Fitting an antibody to the loops of a putative pre-16S rRNA nuclease

How do you grip a surface where greasy side chains sit among polar and charged ones, mostly on loops? A binder must cover the hydrocarbon without stranding groups that would otherwise hydrogen-bond to water. That is the problem posed by this putative pre-16S rRNA nuclease from the Bacteroidota/Chlorobiota group.

Target: MDSSQPRIAAVDYGTRRVGLAVTDPLRLFAQPLGAFPPDEAVRQLQRLHERDGLATVVVGWPLLEDGTEGKATRRVEPFVGRLRNVLPGVVVVKQDERYTSQRAAEALVVAGVRKKARREKGRLDAAAATLILQDYLDEGGRE

Starting antibody Fv: VH: EVQLQESGPSLVKPSQTLSLTCSVTGDSITKYVSNWIRKFPGNKLEYMGYIAVDGITAYSPSLKSRISITRDTSKNQHYLQLNSVTSEDTATYYCASMYARKGIMRDYWGQGTTLTVSS VL: DIVMTQSHKFMSTSVGHRVSITCKASQDIGKYLAWYQQKPGQSPKLLIYWASTRATGVPDRFTGSGSGTDFTLTISNVQSEDLADYFCQQMNSWPLTFGGGTKLEIK

All structures and binding effects here are computed and would need experiments to confirm them. H: and L: mark the antibody's heavy and light chains, each numbered sequentially; unprefixed residues belong to the target. Each step mutates the parent sequence, the best design so far.

Problem: Is H:A58G/H:R101H/L:Y32L an upgrade over the starting sequence?

Solution: Yes, it is a predicted upgrade, and becomes the parent. In CDR-H3, H:His101 rests against Asp138, which the arginine only grazed. In CDR-L1, L:Leu32 keeps the tyrosine's contact with Gln31 but loses its hydrogen bond. CDR-H2's H:58 stays peripheral. The histidine's closer fit may help, but the three effects cannot be separated.

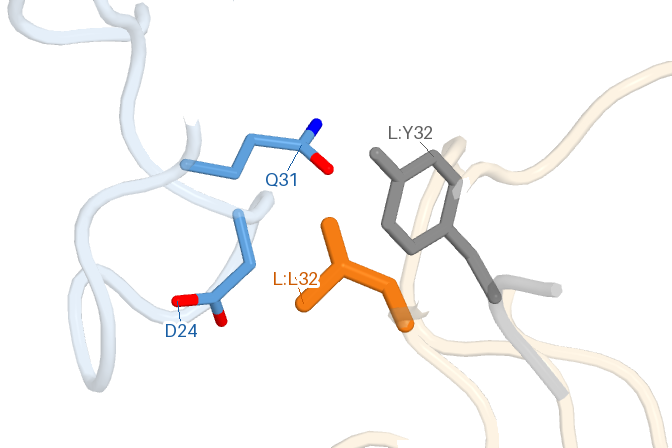
L:Y32L beside Asp24 and Gln31, with the old side chain gray, the new one orange and target residues blue. Here and below, any dashes link polar atoms that lie close in one sampled model; only those that persist from model to model count as bonds in the text.

Problem: Is H:V33W/H:K102N/L:M91F a stronger or weaker binder than the parent?

Solution: Much weaker, by prediction, with no reliable bound arrangement. H:Val33 and L:Met91 lightly brush Leu26 and Leu28, while H:Lys102's backbone hydrogen-bonds to Asp138. Two new aromatics may overcrowd the leucines, though no single mutation can be blamed.

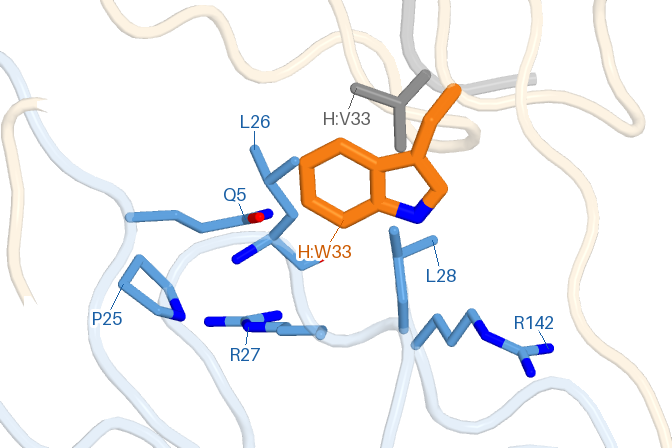
H:V33W near Pro25, Leu26, Arg27 and Leu28.

Problem: How does L:N92Y alter recognition of the target?

Solution: Predicted recognition is essentially unchanged, so the parent stays. This CDR-L3 residue hydrogen-bonds to Arg7 through its backbone, which tyrosine preserves. The ring also meets and hydrogen-bonds to Arg51, apparently for no net benefit.

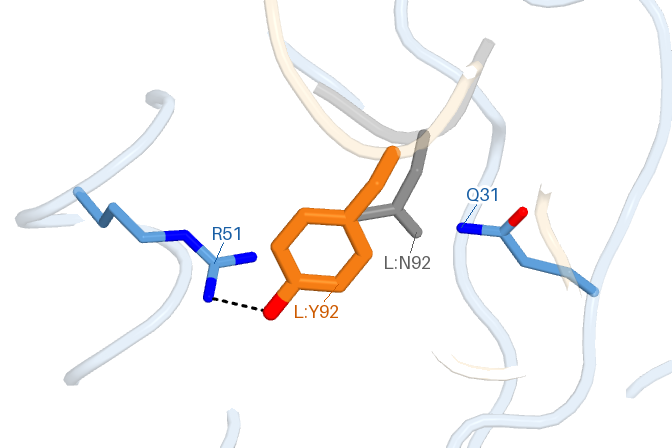
L:N92Y with Gln31 and Arg51.

Problem: Would you expect L:L96S to destabilise the complex?

Solution: Yes, severe destabilisation is predicted, and the binder cannot be placed with confidence. L:Leu96 in CDR-L3 nestles against Pro25 and Leu26. Small, polar serine probably leaves that hydrophobic patch poorly covered.

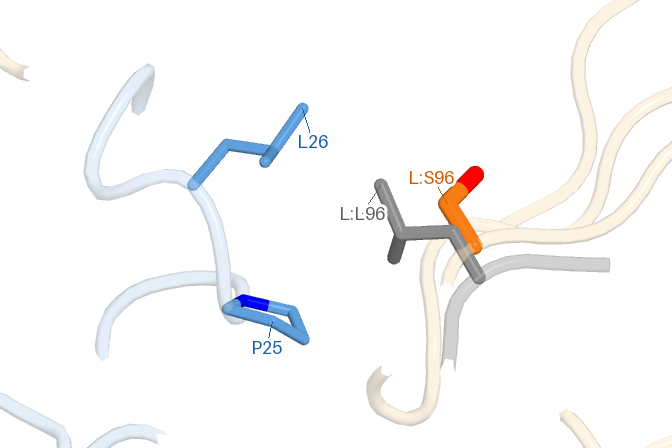
L:L96S beside Pro25 and Leu26.

Problem: How would H:Y50E/H:Y99R/L:W94E change the interaction?

Solution: It is predicted to weaken it. In CDR-H2, H:Glu50 still reaches Gln5 and Leu26 but loses the tyrosine's hydrogen bonds to the Gln5 and Pro25 backbones. L:Glu94 trades tryptophan's contacts with Ser4 and Pro25 for a bond to Gln5's backbone. H:99 skims Leu28 either way. Charges are plausibly poor substitutes for the two rings' broad surfaces.

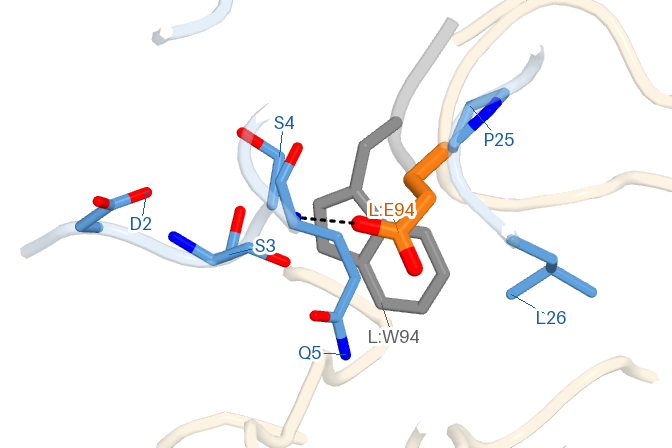
L:W94E near Ser4, Gln5, Pro25 and Leu26.

Problem: Is H:G103P/L:L32V/L:L96Y an upgrade?

Solution: No, it is a steep predicted downgrade, without a dependable bound structure. H:Gly103 lay at the edge of Phe29 and Gln134, L:Leu32 against Gln31, and L:Leu96 against Pro25 and Leu26. Proline could distort CDR-H3, or tyrosine could overfill a spot that serine underfilled; neither idea is tested alone.

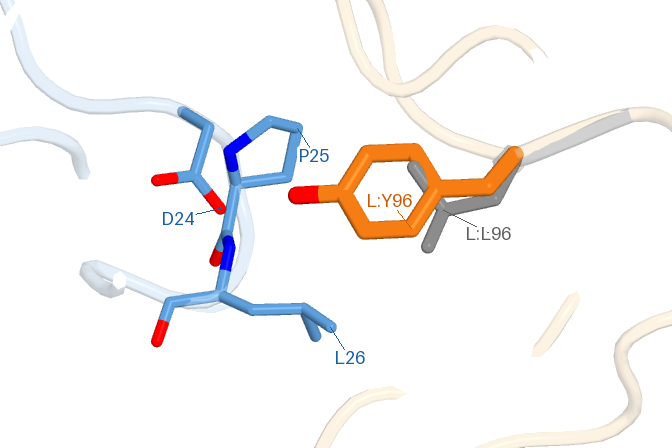
L:L96Y, overlaid on the parent's pose, with Asp24, Pro25 and Leu26.

Problem: Does H:V33H/H:Y50V/H:G103K make a stronger or weaker binder?

Solution: A far weaker one is predicted, again with no trustworthy placement. Valine cannot supply H:Tyr50's hydrogen bonds to Gln5 and Pro25. Meanwhile, larger polar residues replace H:Val33 near Leu26 and H:Gly103 near Phe29. Any of these could contribute.

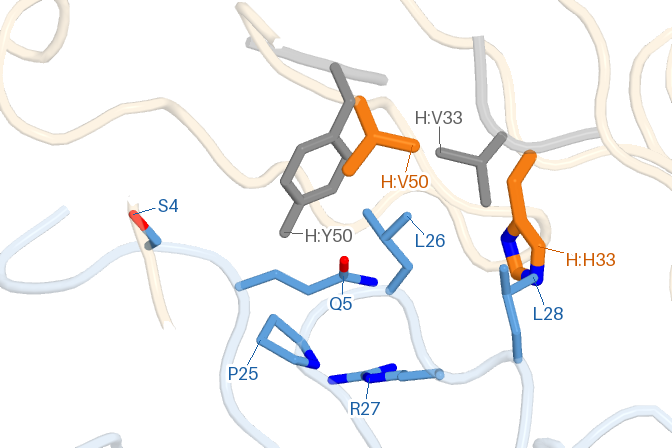
H:Y50V and H:V33H around Gln5, Pro25, Leu26 and Leu28.

Problem: What does H:I56Y do to recognition?

Solution: Predicted recognition improves, and this becomes the parent. The CDR-H2 isoleucine lay against Gln5 alone; tyrosine spans Ser4, Gln5 and Pro6 and hydrogen-bonds to Ser4's backbone. A flat ring with a polar tip seems to suit this stretch, outweighing the Pro25 contacts lost by H:Tyr50 and L:Leu96.

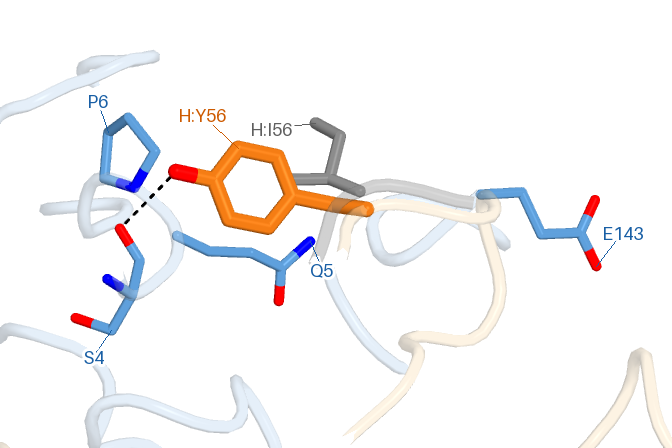
H:I56Y alongside Ser4, Gln5 and Pro6.

Problem: Would H:Y50N destabilise the complex?

Solution: Yes, greatly, according to the prediction. Asparagine hydrogen-bonds to Gln5 but loses the ring's snug contact with Gln5 and Leu26. H:Val33 also slips off Leu26, and H:Tyr56 off Ser4 and Gln5. A new H:Asp54–Arg27 salt bridge does not compensate, suggesting that the ring supports its neighbours too.

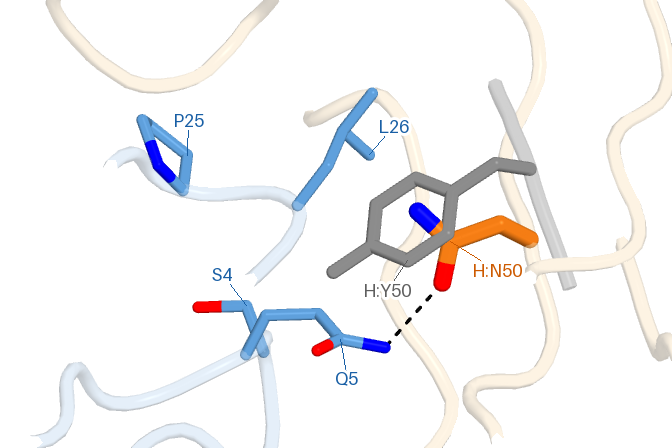
H:Y50N with Ser4, Gln5, Pro25 and Leu26.

Problem: How would H:N35L change the interaction?

Solution: It is expected to weaken it sharply. Both side chains at this CDR-H1 position only graze Leu26, so direct contact explains little. Elsewhere, H:Tyr50's hydrogen bonds rearrange, H:Tyr56 leaves Ser4 and H:Lys102 loses its bond to Asp138, although H:Asp54 pairs with Arg27. The asparagine may help organise the binding loops.

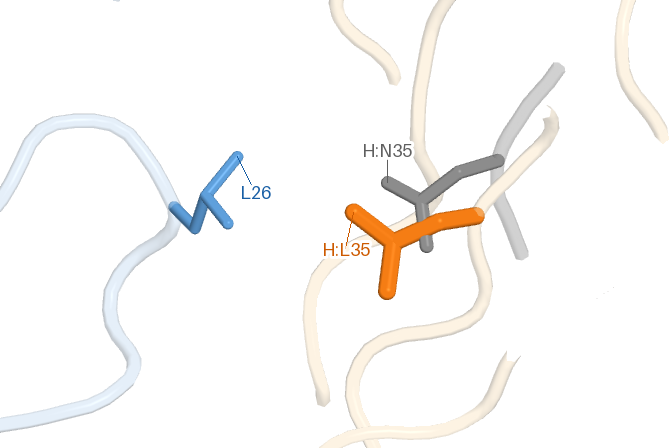
H:N35L near Leu26.

Problem: Is H:Y59H/H:A100M/L:N92Y an upgrade?

Solution: No, it is a predicted downgrade. H:Met100 adds Phe29 to alanine's Leu28 contact but loses the backbone hydrogen bond to Arg142. H:His59 loses tyrosine's backbone bonds to Ser3. L:Tyr92 again reaches Arg7 and Arg51; since it was neutral earlier, suspicion falls on the heavy-chain pair.

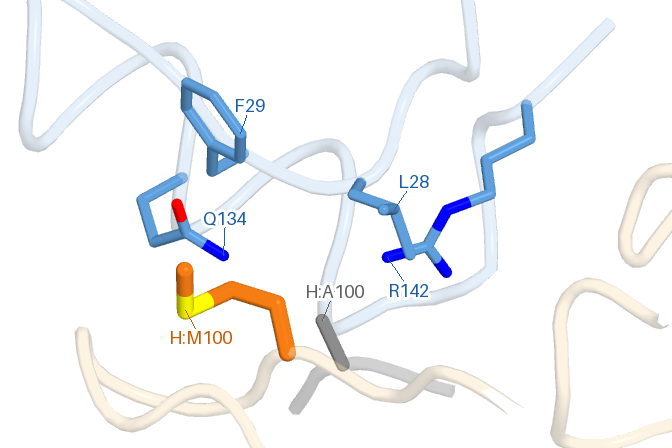
H:A100M among Leu28, Phe29, Gln134 and Arg142.

Problem: Is the L:L32Q variant a stronger or weaker binder?

Solution: Neither; predicted binding is equivalent, and leucine stays. Glutamine keeps the Gln31 contact and adds a hydrogen bond there, but gives up Phe29. The polar gain and hydrophobic loss may cancel.

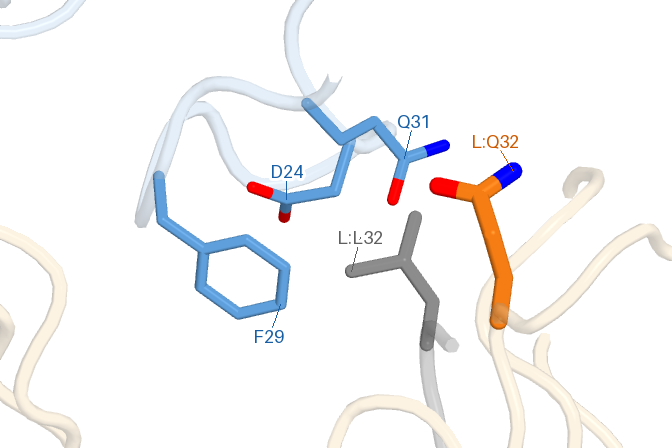
L:L32Q with Asp24, Phe29 and Gln31.

Problem: How does H:D54S alter recognition?

Solution: Recognition is predicted to improve, giving a new parent. In CDR-H2, the aspartate pressed against Glu143, whereas serine only brushes Gln5, Arg142 and Glu143. Removing a like-charge pairing probably helps. H:Val53 also gains contact with Arg142, and H:Tyr50 a hydrogen bond to Ser4.

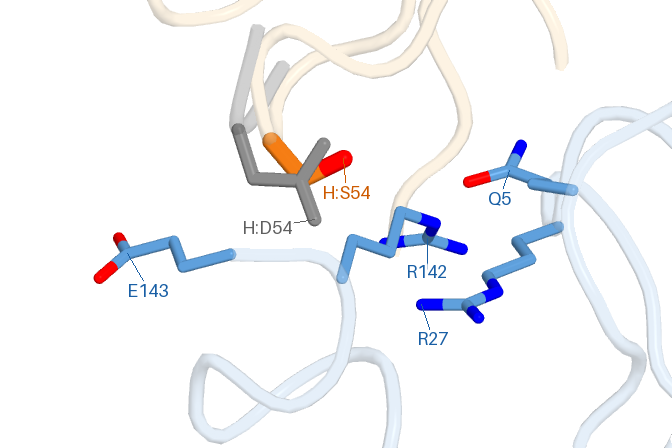
H:D54S near Gln5, Arg27, Arg142 and Glu143.

Problem: Would you expect H:Y50R/H:S54V/H:Y56G to destabilise the complex?

Solution: Yes, the modelled complex is much less stable. H:Gly56 abandons Ser4, Gln5 and Pro6. H:Arg50 retains Leu26 and bonds to Gln5, but loses the bonds to Ser4 and Gln5's backbone. H:Val54 now leans on Glu143. Losing both tyrosines is the likely cost, consistent with their single mutations.

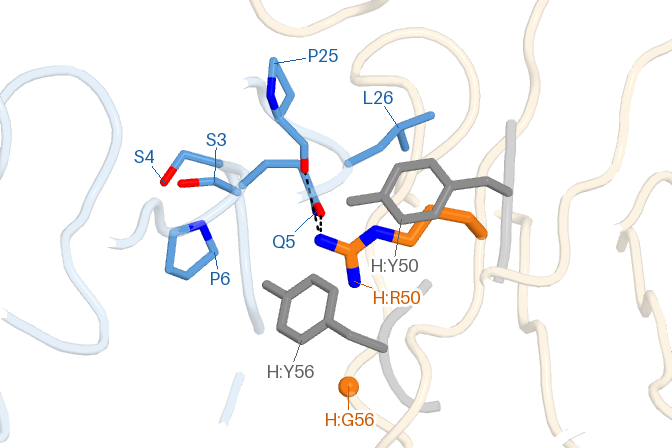
H:Y50R and H:Y56G with Ser4, Gln5, Pro6 and Leu26.

Problem: How would L:Y49L change the interaction?

Solution: The prediction shows no real change, so tyrosine stays. Either side chain at this framework position sits against Phe29, suggesting that hydrophobic contact suffices without a ring.

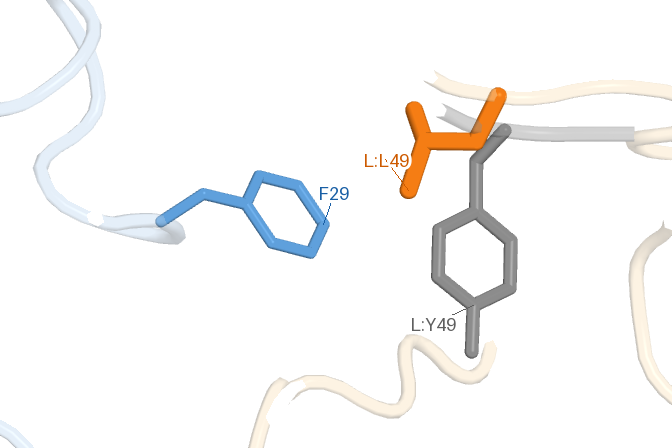
L:Y49L beside Phe29.

Problem: Is L:N92E an upgrade?

Solution: No, it is a predicted sideways move and is not kept. Glutamate preserves the backbone bond to Arg7 and adds a salt bridge to Arg51. As with tyrosine, reaching Arg51 earns little, perhaps because water already satisfies it.

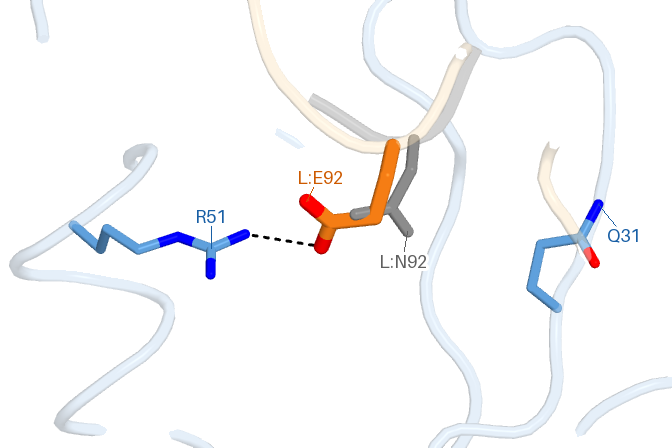
L:N92E with Gln31 and Arg51.

The best design carries H:D54S/H:I56Y/H:A58G/H:R101H/L:Y32L. It has a confidently modelled interface and far better predicted binding than the start.

Final sequence: VH: EVQLQESGPSLVKPSQTLSLTCSVTGDSITKYVSNWIRKFPGNKLEYMGYIAVSGYTGYSPSLKSRISITRDTSKNQHYLQLNSVTSEDTATYYCASMYAHKGIMRDYWGQGTTLTVSS VL: DIVMTQSHKFMSTSVGHRVSITCKASQDIGKLLAWYQQKPGQSPKLLIYWASTRATGVPDRFTGSGSGTDFTLTISNVQSEDLADYFCQQMNSWPLTFGGGTKLEIK

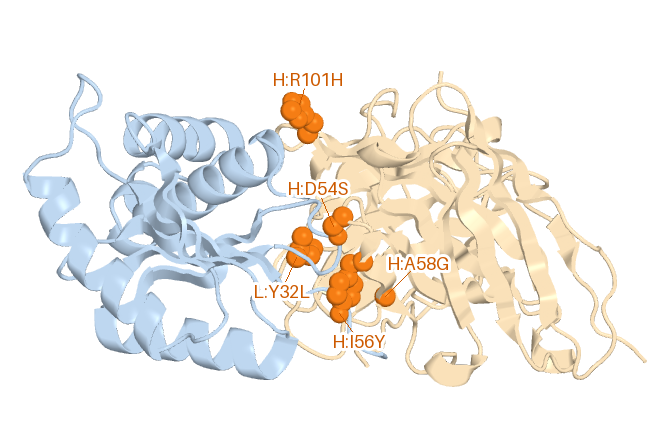
The final complex, with the target pale blue, the binder pale orange and side chains changed from the start as orange spheres.

What does this target want? The predictions favour tyrosines at H:50 and H:56, providing both surface contact and hydrogen bonds along Ser4 to Pro6. They favour hydrophobic cover for Pro25 and Leu26, supplied by L:Trp94, L:Leu96, H:Val33 and H:Tyr50. Phe29 is met by L:Trp50, H:Met105 and L:49, where tyrosine or leucine serves.

Near the target's C-terminus, they favour small, neutral serine at H:54, and the best design keeps H:Ala100 and H:Lys102 bonding through their backbones to Arg142 and Asp138, with H:His101 alongside. L:32 accepts leucine or glutamine, and L:92 tolerates varied side chains while its backbone holds Arg7.

The predictions argue against an acid beside Glu143, small polar replacements for H:Tyr50 or L:Leu96, and leucine in place of H:Asn35. Extra bulk around Leu26 is suspect too, although it was only tried alongside other mutations.